# Design review of a minibinder against hypoxanthine phosphoribosyltransferase

Target, hypoxanthine phosphoribosyltransferase: MNNDIAKVLISEEQLQAKVAELGAQISRDYEGKDLLLVSILKGSVVFMADLMRAITEPCSIDFMVVSSYGGANTTSTGLVKIVKDLDQDLSGKDVLIVEDILDTGVTLSHLVPMLKLRRPNSVRLCTILSKPSRRKVDIEPDYCGFEVPDEFVVGYGLDYDEKYRNLPYVGVLKPEVYSK

Starting binder: MKLIAAEDVERNGRNYIVRVFKRDDDDDDDDDDDDDDDDDYYLYVVYDYDDNSWYSYYTDDYDDYDDILDIIQNQ

Computed backbone of the complex, before any changes:
Amino acid sequence: MNNDIAKVLISEEQLQAKVAELGAQISRDYEGKDLLLVSILKGSVVFMADLMRAITEPCSIDFMVVSSYGGANTTSTGLVKIVKDLDQDLSGKDVLIVEDILDTGVTLSHLVPMLKLRRPNSVRLCTILSKPSRRKVDIEPDYCGFEVPDEFVVGYGLDYDEKYRNLPYVGVLKPEVYSK
Amino acid sequence: MKLIAAEDVERNGRNYIVRVFKRDDDDDDDDDDDDDDDDDYYLYVVYDYDDNSWYSYYTDDYDDYDDILDIIQNQ
């Protein structure tokens, strides 16, 4: 598994320090609010687990599973389906979407309006990684951990073919692993 | 995004509520030259009452109900 990694882009220690920083910021910003953390599975599972434990205000969590149809080259015209929806009522809640990486932003451009129909008090976005070079929609995180280059990143929940999610760091996958 | 329509629709024996949103970045521009139809201009948010599923779809065509519901039914 480490033999497939060209370089470590963000170490475990850097991730831990950033999560503590983000947790402290979110704790201050959401003091006294009914905070609900919402993630899209599966990649966000590691960041969500770490972030929620770094937040010192009361908060709850929930998850969605989505699928997208219409292919990667036509993402702006594709269909998004919620496969597993939230269990909680969003009315009056302060919703913070927690994602592993914001690259194109297309999935979130579908989900944010759908969530707003449920009348939350607010909807904001926290991501541990951002890849601005890949952006296709006008969306930016309210909280951002690290900007990463246009390279194939894995680890800290991010996968290739369901592998590498358990790496405790963010690494660049060797081209020979994914380009065959 | 601004909600511009919400309709209950039946297609091929299935029941939906279709909500249509329009980008609202044009609301403050009295001289709106963005008349071209090549932008993703509308967001359809569709709920299927028969399987309790949510769908969304971007399009530049306001009256694209039949096409969108066909896509949903054929996946």

All structures and binding effects here were predicted rather than measured, and could be mistaken.

## D38->Y

With D38->Y in place, the binder was predicted to engage the target about as well as the starting design did. Position 38 lay in a binder loop, where neither aspartate nor tyrosine kept up a contact with the target. The starting sequence remained the working design.

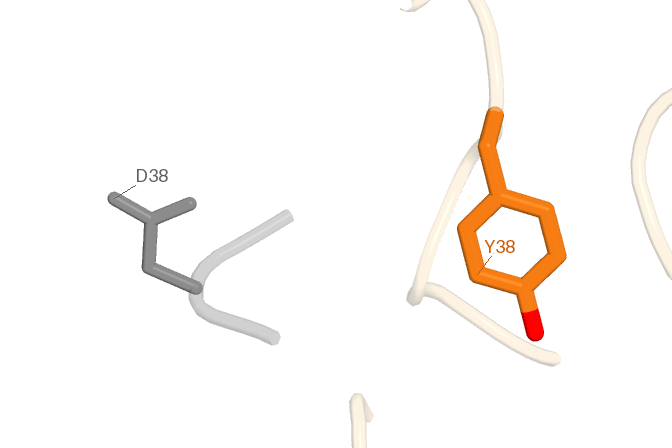
D38->Y, with the old binder laid onto the new pose, the old side chain gray and the new one orange; target residues, otherwise blue, are too distant to be drawn. In every panel, a dashed line is a polar contact in that particular model; the text follows the consensus of the predictions, so the two can differ.

## Y57->L

The models indicated that Y57->L would probably improve binding. On binder strand 4, leucine lay against target G78 and L79, as tyrosine had. Nearby, binder W54 gained contact with target L117, while binder V45 and S56 lost target L117 and M114, respectively. A smaller aliphatic side chain may have fitted this nonpolar spot better, letting the sheet settle differently. This variant became the working design.

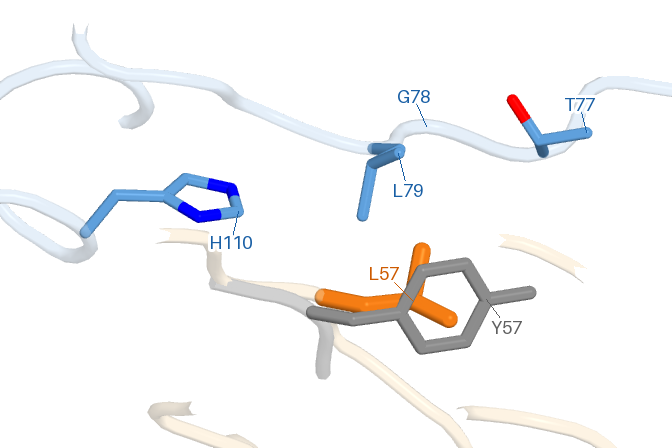
Y57->L, with target T77, G78, L79 and H110.

## F21->Q and S56->R

For the variant with F21->Q and S56->R, expected binding was far weaker than the working design's. F21, on binder strand 2, had covered target P113 and L117. S56, on strand 4, had paired its backbone with target V80 and hydrogen-bonded to target H110. The variant could not be placed reliably, so its contacts were unknown. Lost hydrophobic cover or crowding by arginine could each have been responsible, and neither replacement was kept.

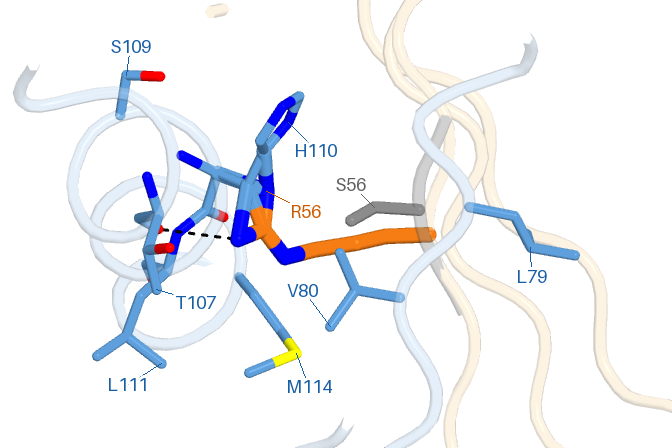
S56->R, with target residues including V80, H110 and M114.

## Q75->G

The predicted consequence of Q75->G was greatly weakened binding. The binder's last residue, Q75, had rested against target Y69 and L79, whereas the glycine variant yielded no dependable complex. Removing the side chain may have uncovered that edge of the interface, although these contacts hardly explained so large an effect. Glutamine stayed.

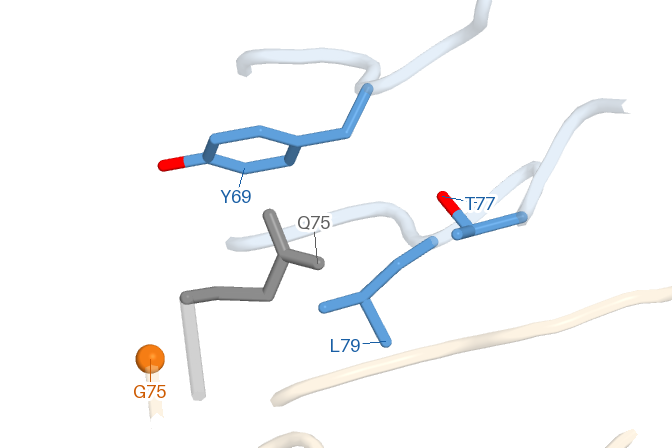
Q75->G laid onto the earlier design's pose, with target Y69, T77 and L79.

## L43->V

Our calculations indicated that L43->V strongly disfavored complex formation. From binder strand 3, leucine had reached target H110 and P113. With valine, the binder's position on the target became uncertain. Valine is also hydrophobic, but it is shorter and branches next to the backbone, which suggested that reach and shape mattered here. The replacement was dropped.

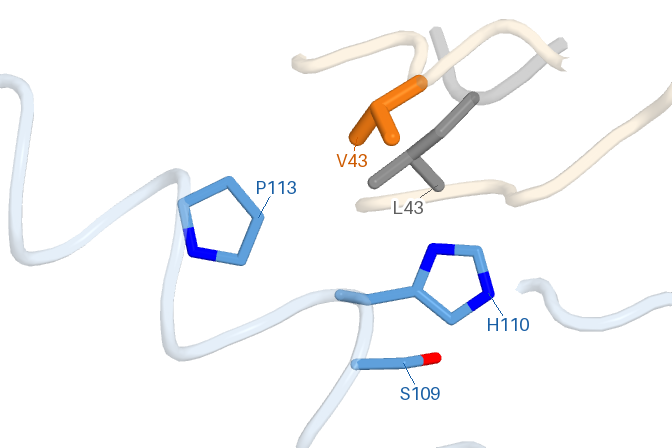
L43->V, with target S109, H110 and P113.

## L43->M, S53->L and Y55->W

With L43->M, S53->L and Y55->W in place, modelled engagement of the target was far worse than by the working design. Binder L43 had met target H110 and P113. On strand 4, S53 had grazed target K81, and Y55 had lain across target L79 and K81. No trustworthy arrangement emerged for the variant. Tryptophan may have been too bulky, or methionine too flexible, but the replacements were not separated and all were discarded.

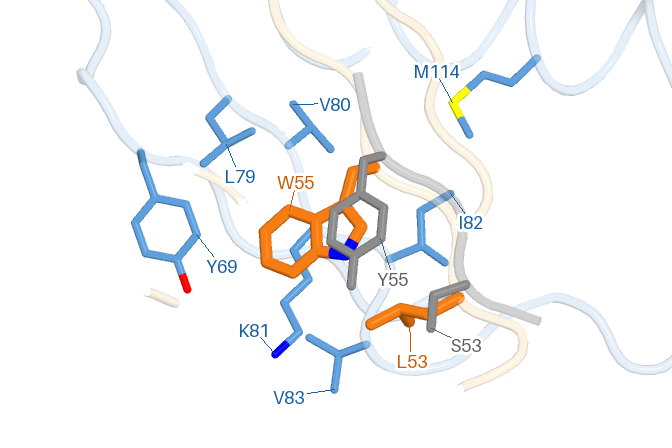
Y55->W and S53->L, with target residues including L79, K81 and I82.

## F21->R, Y55->Q and I72->Y

Making F21->R, Y55->Q and I72->Y together was predicted to compromise binding severely. Binder F21 had covered target P113 and L117, while binder Y55 and the helix 2 residue I72 had both touched target L79. The new complex was too uncertain to read. Plausibly, arginine and glutamine suited these nonpolar surfaces poorly, or tyrosine overfilled the space left by isoleucine. The working design was unchanged.

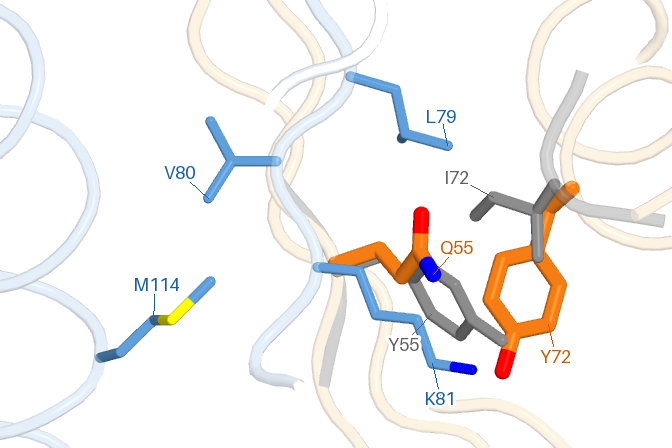
Y55->Q and I72->Y laid onto the earlier design's pose, with target L79, V80, K81 and M114.

## Y55->H, L57->I and Y58->F

For the variant with Y55->H, L57->I and Y58->F, we expected far weaker binding than the working design's. Along binder strand 4, Y55 had contacted target L79 and K81, L57 had met target G78 and L79, and Y58 had hydrogen-bonded to target S109 while leaning on H110. The variant found no convincing placement. Each replacement looked conservative, but together they shrank a ring, moved a branch point and removed a hydroxyl, any of which might have mattered. None was kept.

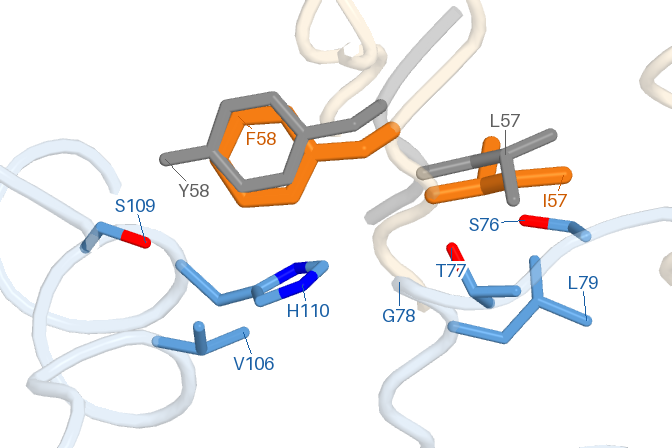
Y58->F and L57->I, with target residues including G78, L79, S109 and H110.

## D39->K, N52->K and S53->E

The computed consequence of D39->K, N52->K and S53->E was strengthened binding. On binder strand 4, S53 had only brushed target K81, whereas E53 lay against it and formed a salt bridge. Binder positions 39, in a loop, and 52, on strand 4, had no lasting target contact before or after. The new charge pair was the most visible explanation, though it was never tested alone. All three replacements entered the working design.

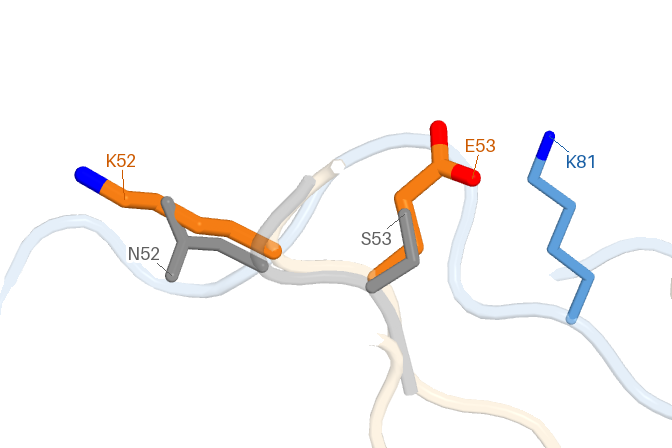
S53->E and N52->K, with target K81.

## R23->K

Our calculations indicated that R23->K was roughly neutral toward complex formation. This binder loop position kept its positive charge and held no persistent target contact with either side chain. Binder M1 picked up a contact with target P113, without evident benefit. The working design retained arginine.

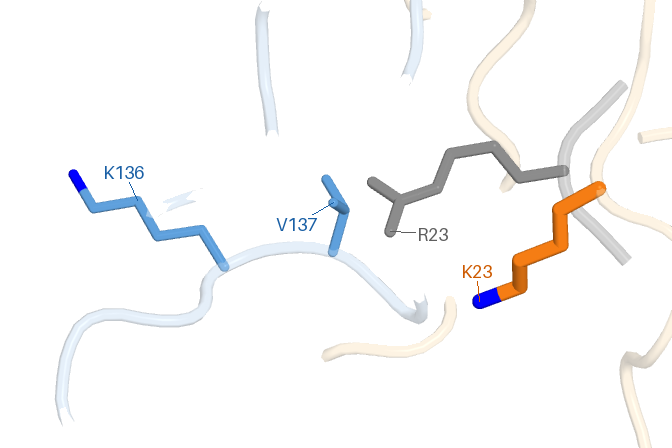
R23->K, with target K136 and V137.

## L57->A, Y58->R and I72->V

With L57->A, Y58->R and I72->V in place, predicted engagement was far poorer than by the working design. On binder strand 4, A57 merely skimmed target G78, L79 and H110. R58 made a backbone hydrogen bond with target G78 but lost tyrosine's bond to S109 and its contact with H110. On binder helix 2, V72 no longer reached target L79. Binder S56 regained target M114, but thinner packing elsewhere probably outweighed the gains. The variant was set aside.

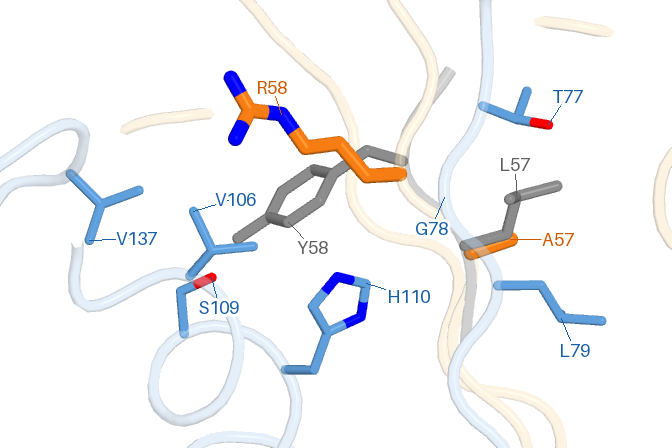
Y58->R and L57->A, with target residues including G78, L79, S109 and H110.

## Y41->F, E53->D and L57->D

The models suggested that Y41->F, E53->D and L57->D together would probably compromise binding. Binder loop position 41 had no stable target contact either way, and D53 preserved the salt bridge with target K81. D57 hydrogen-bonded to target S76 and still touched L79, but lost G78, while binder Q75 lost target L79. A carboxylate beside that hydrophobic residue seemed the likeliest cost, though it was not isolated. The replacements were not carried forward.

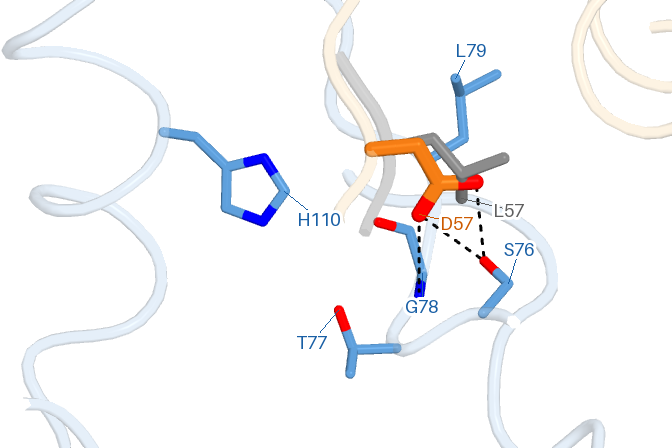
L57->D, with target S76, T77, G78, L79 and H110.

## D34->E and D38->Y

For the variant with D34->E and D38->Y, we expected stronger binding than the working design's. Position 34, on binder helix 1, stayed off the interface. Unlike the aspartate before it, Y38 settled against target T77 and V137. Binder D37 and Y58 also gained backbone hydrogen bonds with target K136 and T77, respectively.

The aromatic ring may have helped anchor the binder loop on these target loops. However, D38->Y alone had been neutral in the starting design, so any benefit apparently depended on D34->E or the replacements adopted in between. Both joined the working design.

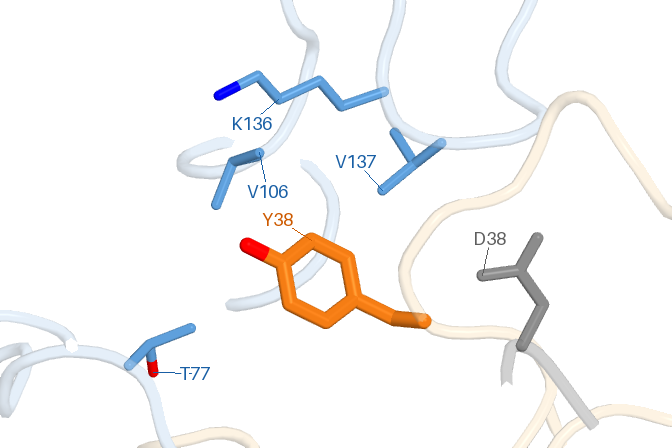
D38->Y, with the old binder laid onto the new pose, beside target T77, V106, K136 and V137.

## Y58->F

The predicted consequence of Y58->F alone was weakened binding. On binder strand 4, phenylalanine still lay against target S109 and H110, but the hydrogen bond to S109 and the contacts with T77 disappeared. Binder D37 also lost its backbone bond with target K136, and binder T59 and D60 lost their bonds to target T75. Since only a hydroxyl had been removed, it probably helped align this whole region. Tyrosine was retained.

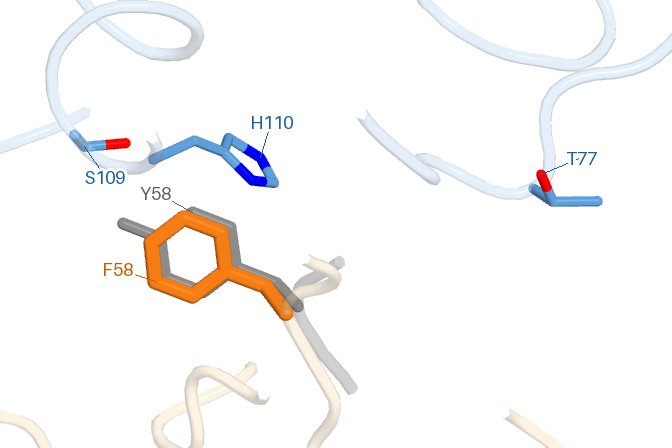
Y58->F, with target T77, S109 and H110.

## Y58->F and I68->V

Our calculations indicated that Y58->F with I68->V strongly disfavored complex formation. Binder F58 kept a backbone bond to target T77 and contact with S109 and H110, but lost the S109 hydrogen bond. Binder D37 let go of target K136, and Y38 of target T77. Position 68, on binder helix 2, made no sustained target contact in either form, so the contacts did not explain why this pair fared worse than Y58->F alone. Neither replacement was adopted.

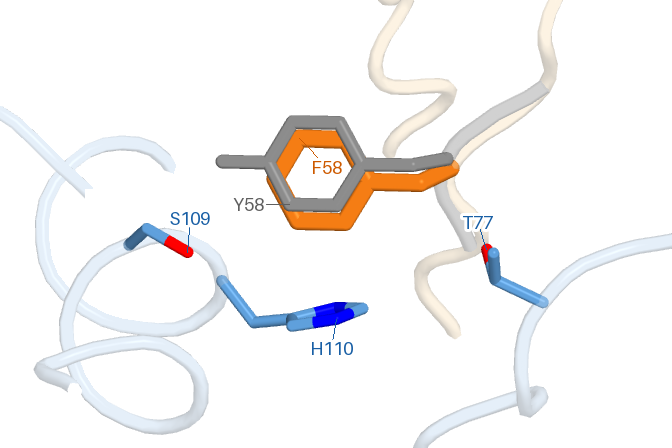
Y58->F in the variant also carrying I68->V, with target T77, S109 and H110.

## K22->Y and Y58->F

With K22->Y and Y58->F in place, the target was predicted to be engaged less well than by the working design. Position 22, on binder strand 2, remained outside the interface. F58 still touched target S109 and H110 but lost the bonds to S109 and T77, and binder D37 and Y38 again parted from target K136 and T77. The resemblance to Y58->F alone pointed to the missing hydroxyl. The pair was dropped.

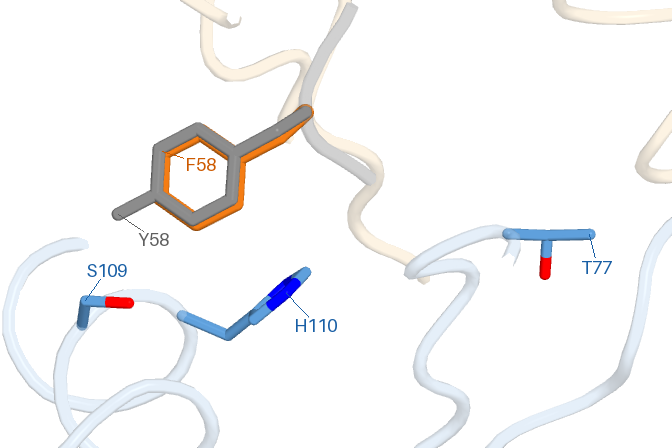
Y58->F in the variant also carrying K22->Y, with target T77, S109 and H110.

## The resulting design and what the predictions favored

The best design overall carried D34->E, D38->Y, D39->K, N52->K, S53->E and Y57->L. It was predicted to bind far better than the starting design, with a confidently modelled interface.

Final binder: MKLIAAEDVERNGRNYIVRVFKRDDDDDDDDDDEDDDYKDYYLYVVYDYDDKEWYSLYTDDYDDYDDILDIIQNQ

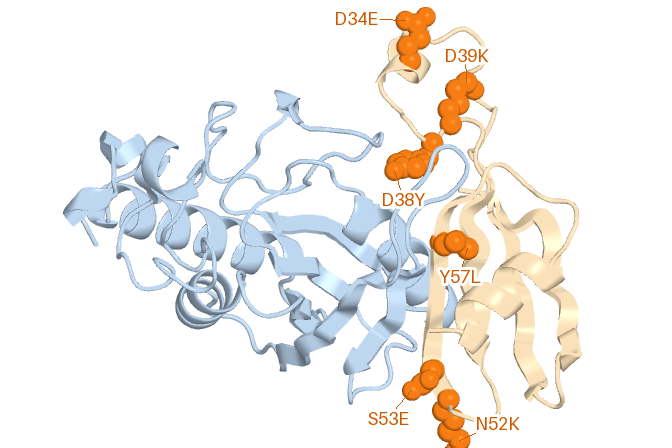
The whole final complex, with the target pale blue, the binder pale orange and the side chains that differ from the start as orange spheres.

The predictions favored an interface built on binder strand 4, with W54, S56 and Y58 pairing their backbones with target I82, V80 and T77. Target L79 was enclosed by binder Y55, L57, I71, I72 and Q75. The target helix from H110 to L117 was covered by binder R19, F21, L43, V45 and W54, mostly hydrophobic side chains.

The clearest preferences, each from a single replacement in the binder, were leucine over tyrosine at 57, leucine over valine at 43, glutamine over glycine at 75, and tyrosine at 58, with a hydroxyl for target S109. Evidence from combinations also favored an acidic residue at 53 facing target K81, and tyrosine at 38 against target T77 and V137.

More tentatively, because these changes came in groups, the predictions argued against polar residues at binder position 21, arginine at 56, alanine or aspartate at 57, and replacing Y55 or I72. Overall, they favored keeping a close hydrophobic fit around target L79 and the helix, preserving the bond to S109, and adding contacts at the rim.